# Changing a nanobody against CbpM

The target is the chaperone modulator CbpM from Burkholderiales.

Target sequence, possibly a single domain: MSQPPTDRPVGILVEEQIELSIDELGRACRCSGDWIVTLVREGVLEPADLHGGEWRFGGSALKRARRATRLLRDLELDVTGLALALDLLDRIDTLQQRLAELEHRGLPPPS

Starting nanobody, numbered sequentially along the chain like the target: QVQLQESGGGLVQPGGSLRLSCAASGSIFRINWTGWYRQAPGKQREQVATIIDEDLTRYADSVKGRFTISRDNAKNTVYLQMNSLKPEDTAVYYCNADFDVGIFSTETSWGQGTQVTVSS

Every structure and binding effect described here is computed, not measured.

## The loops facing the basic helix

Problem: The nanobody's Asn32 in CDR1 rests on the target's Lys63 and hydrogen-bonds to Arg66, which also forms a salt bridge with Asp53 in CDR2. What do N32K and D53L do?

Solution: The predicted effect is strongly negative, and no reliable binding position emerges. Placing a lysine beside positive residues while removing an acid probably creates repulsion.

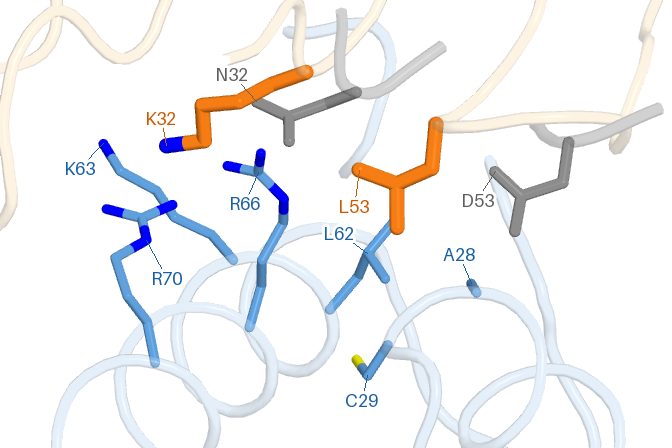
N32K and D53L near target Lys63 and Arg66, with old side chains gray, new ones orange and target residues blue. Dashes in these pictures mark polar contacts in a single prediction; the description keeps to bonds found in a majority of the models.

Problem: Thr50 in CDR2 only grazes the target's Ile18, and Ser105 in CDR3 its Arg67. How do T50M and S105D fare?

Solution: They are expected to hurt. The model cannot place this variant with confidence, and the faint original contacts do not explain why.

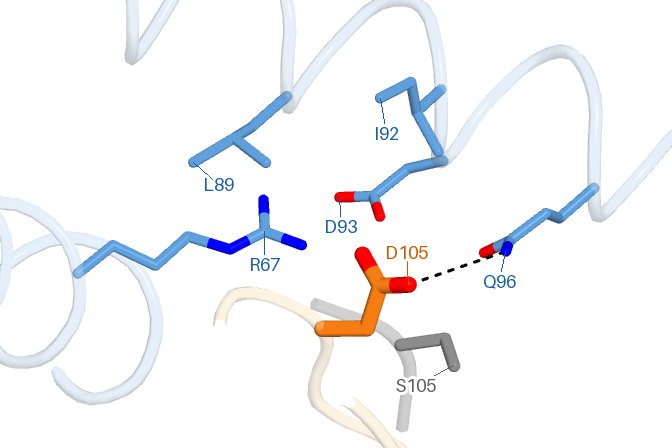
S105D with target Arg67, Leu89 and Asp93.

Problem: Leu56 in CDR2 lies against the target's Glu24 and Ala28. Phe104 in CDR3 covers its Leu71 and Leu89, with a backbone hydrogen bond to Arg67. What follows from L56T and F104I?

Solution: The predicted effect is negative, again without a dependable placement. Both side chains shrink and branch near the backbone, which may spoil their fit.

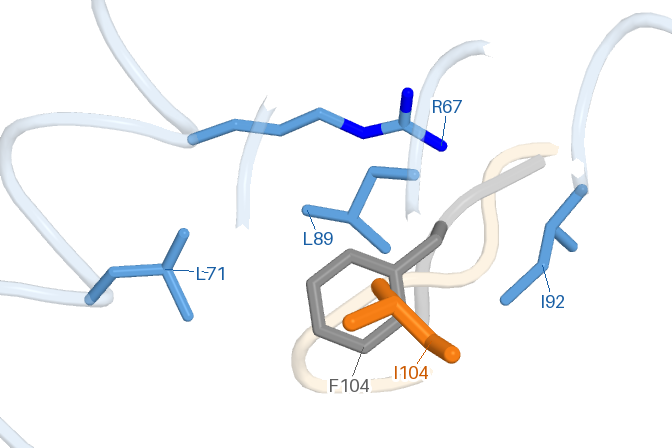
F104I with target Arg67, Leu71 and Leu89.

Problem: Asp53 pairs with the target's Arg66, while Thr106 in CDR3 touches and hydrogen-bonds to its Lys63. What about D53I with T106S?

Solution: This variant is expected to help and becomes the parent sequence. Ile53 packs against the target's Arg27 and Ala28, and Ser106 keeps the bond to Lys63. Nonpolar packing may be worth more here than a salt bridge that competes with water, though the two changes share the credit.

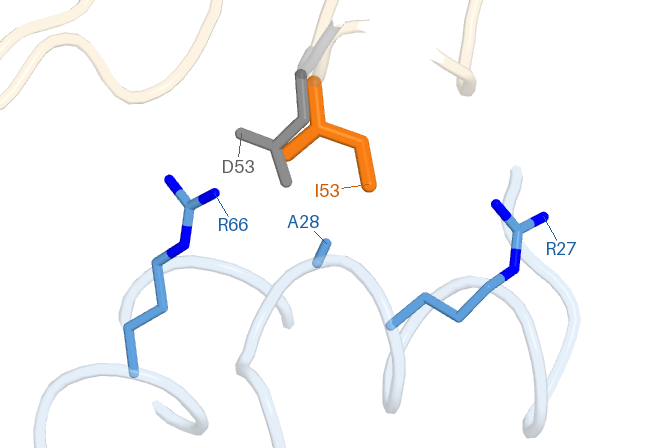
D53I with target Arg27, Ala28 and Arg66.

Problem: Arg30 in CDR1 sits near the target's like-charged Arg66 and Arg70, and Ser106 bonds to its Lys63. How does the nanobody respond to R30E and S106L?

Solution: The pair is expected to hurt. Glu30 gains a salt bridge to the target's Arg70, and Leu106 leans on Lys63 and Arg67. Leucine has no hydroxyl, however, and the lost hydrogen bond may outweigh these gains.

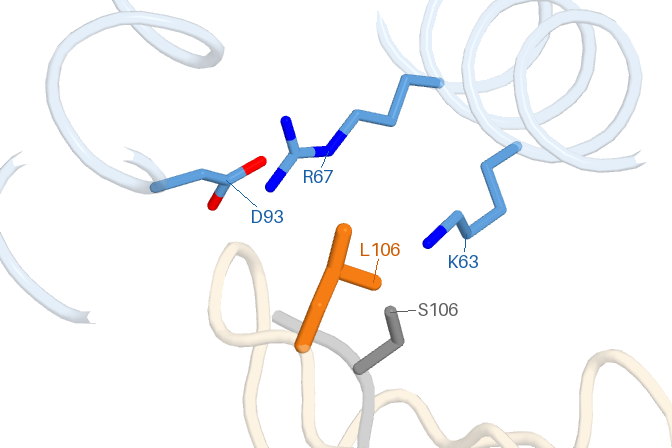
S106L with target Lys63 and Arg67.

## The surface around the target's Val14

Problem: Trp33 in CDR1 spans the target's Val14, Glu15, Ile18, Gly59, Leu62 and Lys63. What happens if W33Y accompanies S106D, which replaces the hydroxyl bonded to Lys63?

Solution: The predicted effect is negative. Tyr33 retains only the target's Ile18, although Asp106 forms salt bridges with Lys63 and Arg67. The smaller ring probably cannot fill the space that tryptophan covers.

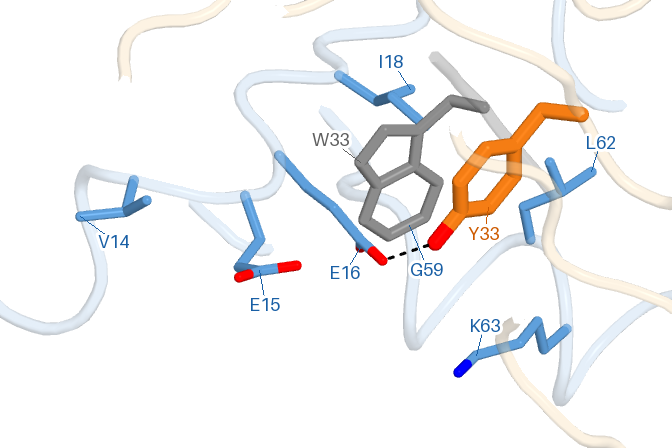
W33Y with target Val14, Ile18, Leu62 and Lys63.

## CDR1, CDR2 and the tip of CDR3

Problem: Phe29 in CDR1 touches the target's Arg70, Leu56 its Leu20 and Glu24, and Phe104 its Leu71 and Leu89. Arg58 in CDR2 bonds to the target's Glu19 backbone and pairs with Glu24. What comes of F29Y, L56M, R58Y and F104Y?

Solution: Together they are expected to hurt badly. Tyr104 adds a hydrogen bond to the target's Asp74, but Tyr29 loses contact, Met56 leaves Leu20, and Tyr58 cannot keep the salt bridge. Ile53 also loses its packing, so disruption of CDR2 is a plausible cause.

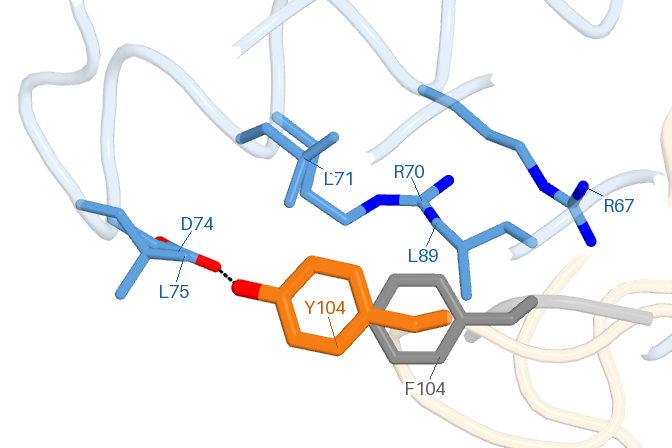
F104Y with target Leu71, Asp74 and Leu89.

Problem: Asn32 holds the target's Lys63 and Arg66, and Phe104 covers its Leu71 and Leu89. Where do N32D and F104A lead?

Solution: The predicted effect is large and negative. Asp32 pairs with the target's Arg70, Ala104 loses Leu89, and the nanobody shifts, pulling Trp33 off Val14 and Glu15. The new charge pair may draw CDR1 out of position.

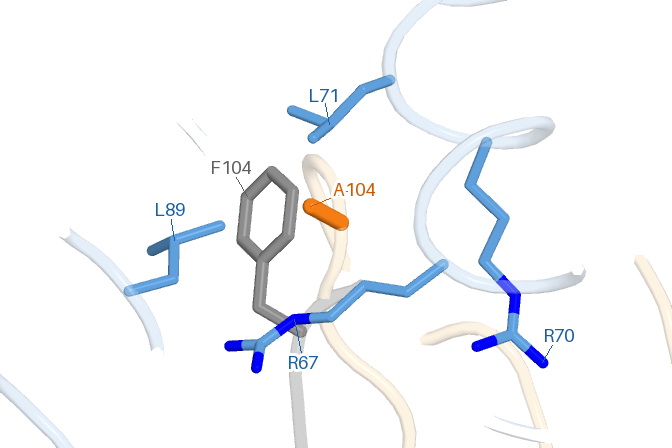
F104A with target Arg67, Leu71 and Leu89.

Problem: Asn96 in CDR3 rests on the target's Val14, and Ser106 bonds to its Lys63. Ile31 in CDR1 and Ser105 merely brush its Arg66 and Arg67, respectively. What do I31L, N96D, S105T and S106A bring?

Solution: This variant is expected to hurt considerably. Asp96 moves to the target's Val10, the other changed residues make no lasting contact, and framework Tyr37 leaves Val14. A charge beside nonpolar surface and the missing hydroxyl at 106 are both suspects.

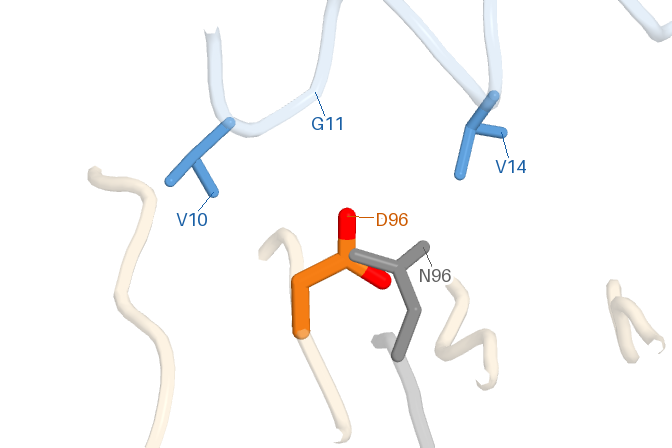
N96D with target Val10 and Val14.

## Around the target's Lys63 and Arg66

Problem: Ile53 packs against the target's Arg27 and Ala28. Asp98 in CDR3 pairs with its Lys63 but lies near its negative Glu15. What is the effect of I53D with D98N?

Solution: The predicted effect is sharply negative. Asp53 regains the target's Arg66 at the cost of the isoleucine's packing, while Asn98 hardly reaches Lys63 and Ser106 loses its bond there. Holding Lys63 seems to matter more than relieving repulsion from Glu15.

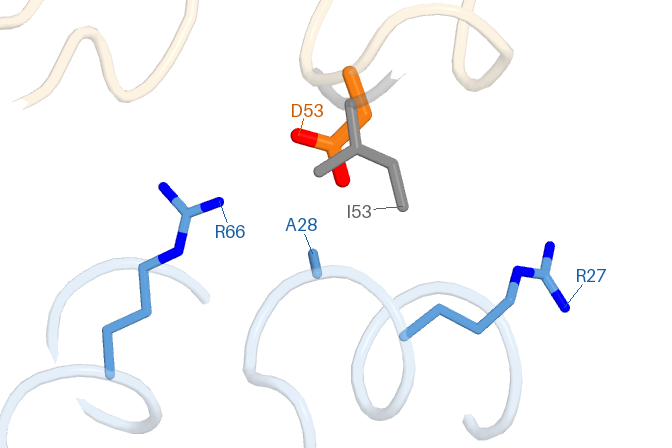
I53D with target Arg27, Ala28 and Arg66.

Problem: Asn32 hydrogen-bonds to the target's Arg66, and Arg58 links to its Glu19 and Glu24. How do N32T and R58S turn out?

Solution: They are expected to hurt greatly, and no trustworthy binding position is found. The shorter side chains probably fall short of their polar partners.

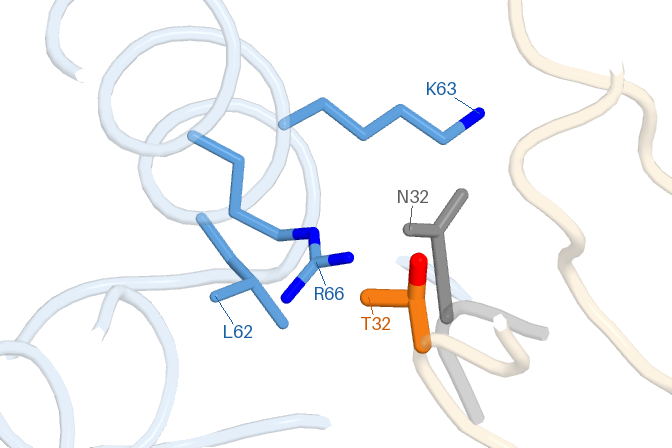
N32T with target Leu62, Lys63 and Arg66.

## CDR2 and the target's Leu20 and Glu24, with changes in the other loops

Problem: Leu56 lies on the target's Leu20 and Glu24, while Ser105 skims its Arg67. What do L56Q and S105D do?

Solution: The predicted effect is negative. Gln56 trades its packing for a hydrogen bond to the target's Glu24 backbone, and Asp105 finds no steady partner. A polar amide is probably a poor substitute for leucine against Leu20.

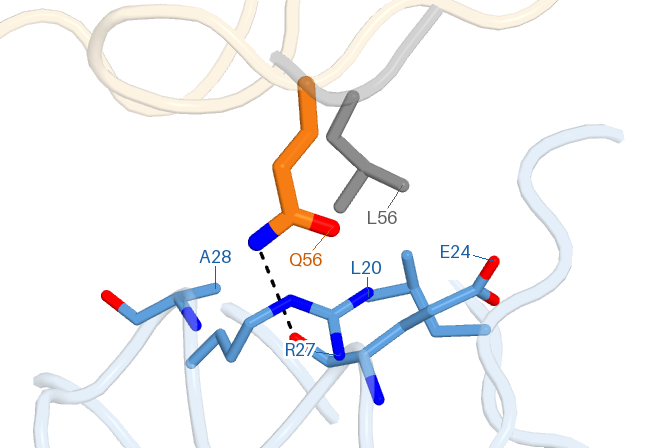
L56Q with target Leu20 and Glu24.

Problem: Phe104 contacts the target's Arg67, Leu71 and Leu89, whereas Thr108 in CDR3 has no regular contact. What follows from F104A and T108D?

Solution: The predicted effect is about neutral, so the parent sequence stays. Ala104 keeps only the target's Leu89, and Asp108 remains free. The ring appears dispensable, which points to N32D as the main problem in the earlier variant with F104A.

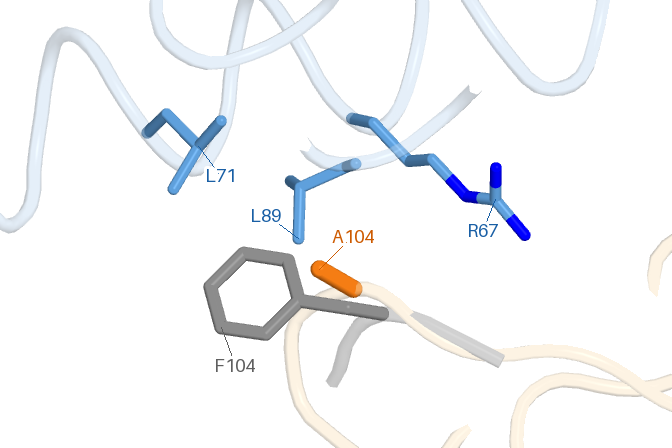
F104A with target Arg67, Leu71 and Leu89.

Problem: Arg58 engages the target's Glu19 backbone and Glu24, and Phe104 still covers its Leu71 and Leu89. What if F104A comes with R58K?

Solution: The predicted effect is positive, and both changes enter the parent sequence. Lys58 preserves the arginine's links, and Ala104 touches the target's Leu89. The nanobody's Asp55 gains a salt bridge and a backbone hydrogen bond to the target's Arg27, while Arg30 moves away from the target's Arg66. Lysine may let CDR2 settle better, although R58K is not tested alone.

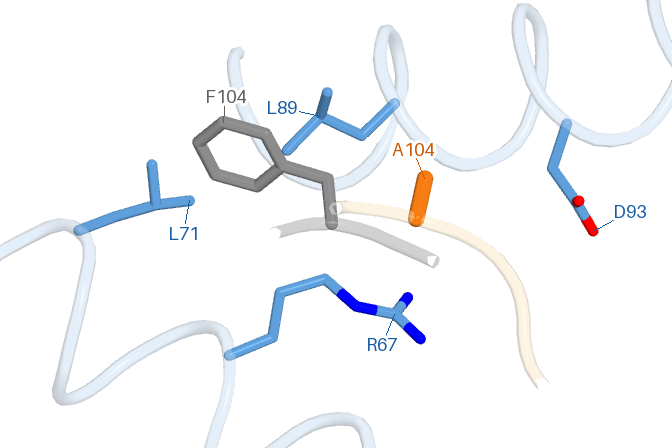
F104A with target Arg67, Leu89 and Asp93.

Problem: Ile31 has only a glancing contact with the target's Arg66, and Leu56 rests on its Leu20 and Glu24. How do I31L and L56V compare with the parent sequence?

Solution: They are expected to hurt. Leu31 takes over a backbone bond to the target's Arg66 from Asn32, and Val56 slides from Leu20 toward Arg27 and Ala28. The nanobody's Ile53 and Asp55 both lose contacts with Arg27, suggesting that leucine's shape helps position the loop.

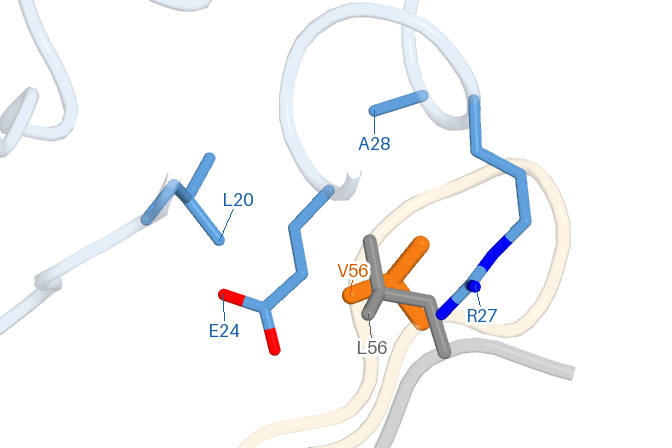
L56V with target Leu20, Glu24, Arg27 and Ala28.

## CDR3 and the target's Arg67 and Leu89

Problem: Arg30 lies near the target's Arg70, Asp98 pairs with its Lys63, Ala104 touches its Leu89, and Phe99 has no steady contact. What results from R30G, D98N, F99L and A104F?

Solution: The predicted effect is negative. Gly30 and Leu99 make no lasting contact, and Phe104 restores a backbone bond to the target's Arg67. As in the other D98N variant, both the salt bridge and Ser106's bond to the target's Lys63 disappear, a likely reason for the loss.

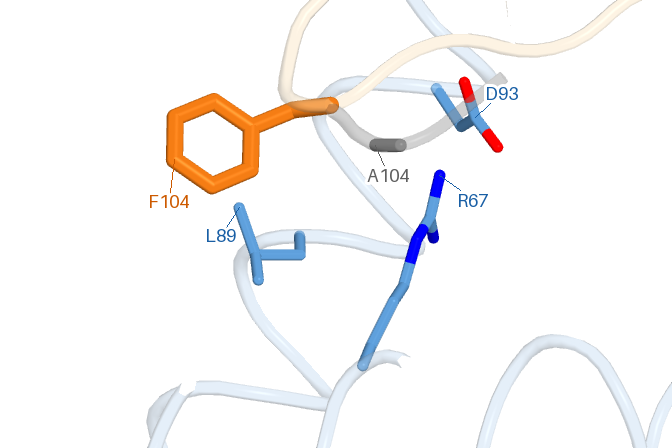
A104F with target Arg67, Leu89 and Asp93.

Problem: In CDR3, Asp100 pairs with the target's Arg70, Ile103 touches its Leu89 and bonds through the backbone to its Arg67, and Thr108 is free. Ile31 brushes the target's Arg66. What do I31A, D100E, I103L and T108N do?

Solution: They are expected to help, and all four join the parent sequence. Glu100 pairs with the target's Arg67 instead, and the nanobody's Tyr37 gains contact with the target's Gln17. Ala31, Leu103 and Asn108 touch only lightly. The longer acid may suit this helix, but the contacts single out no cause.

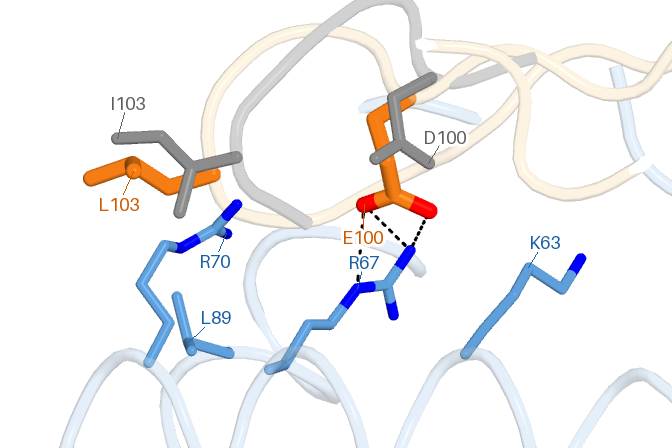
I103L and D100E with target Arg67, Arg70 and Leu89.

## CDR2 and CDR1 from the target's Ile18 to Arg66

Problem: Ile53 packs against the target's Arg27 and Ala28, and the Asp55 backbone bonds to that arginine. What comes of I53Y and D55E?

Solution: This variant is expected to hurt. Tyr53 lies on the target's Ala28 and Arg66, Glu55 loses contact, and Leu56 leaves the target's Leu20. The larger side chains may push CDR2 out of place.

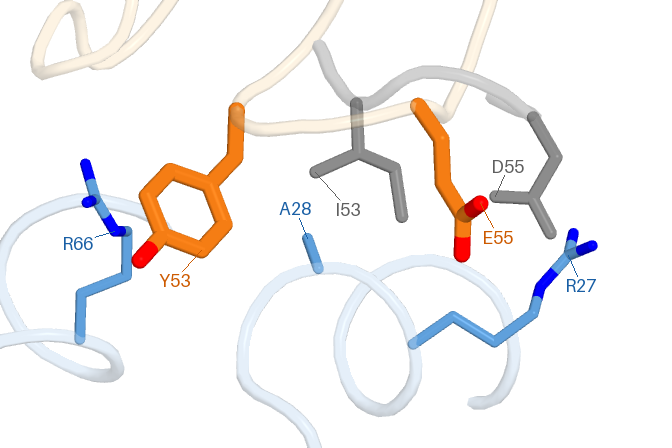
I53Y and D55E with target Arg27, Ala28 and Arg66.

Problem: Asn32 touches the target's Lys63 and bonds to its Arg66 through both side chain and backbone. Thr50 now packs against the target's Ile18. How do N32S and T50S fare?

Solution: The predicted effect is strongly negative. Both serines barely reach the target, and CDR2 lets go of the target's Arg27. Serine is probably too short to replace the asparagine, though the methyl group lost at 50 may also matter.

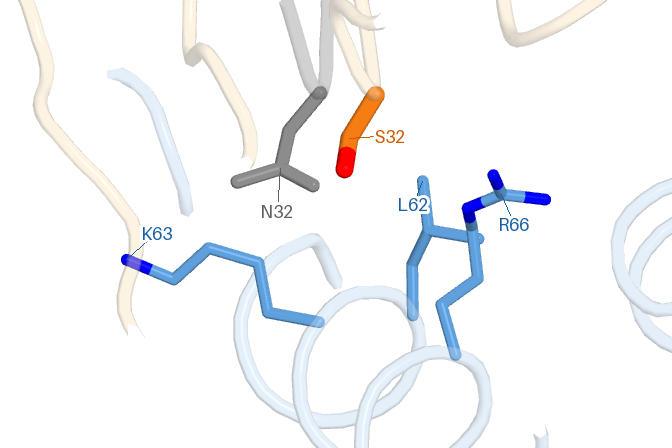
N32S with target Leu62, Lys63 and Arg66.

## The whole interface

The best design carries I31A, D53I, R58K, D100E, I103L, F104A, T106S and T108N. It is predicted to bind far better than the starting nanobody, with moderate confidence in the modelled interface.

Final sequence: QVQLQESGGGLVQPGGSLRLSCAASGSIFRANWTGWYRQAPGKQREQVATIIIEDLTKYADSVKGRFTISRDNAKNTVYLQMNSLKPEDTAVYYCNADFEVGLASSENSWGQGTQVTVSS

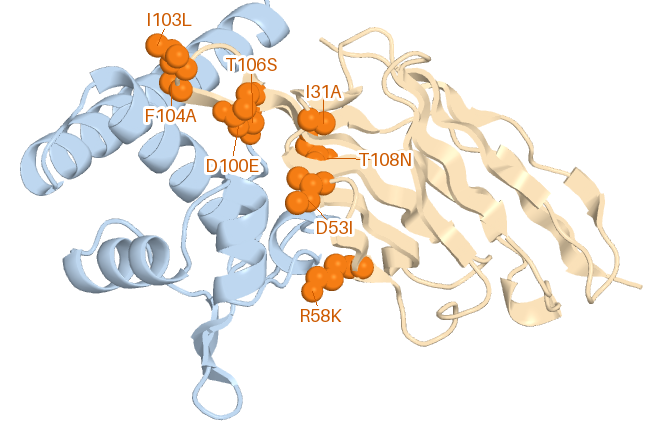
The final complex, with the target pale blue, the nanobody pale orange and side chains that differ from the start as orange spheres.

Because changes come in groups, evidence for individual positions is indirect. The predictions favor a broad tryptophan at nanobody position 33 over the target's Val14, Ile18 and Leu62, with Tyr37, Asn96 and Trp110 also resting on Val14. In CDR2 they favor nonpolar Ile53 against the target's Arg27 and Ala28, Leu56 against its Leu20, and a positive side chain at 58, lysine in the best design, for its Glu24.

Along the target's basic helix, they favor the neutral amide of Asn32 for Arg66, the acid of Asp98 and the small hydroxyl of Ser106 for Lys63, and Glu100 for Arg67. Alanine suffices at 104.

The predictions argue against replacing Asn32 or Leu56, shrinking Trp33, or removing the charge at 58 or 98. They also disfavor adding acids simply because the target has positive residues nearby, since variants with new salt bridges at 30, 32 or 106 are all expected to hurt.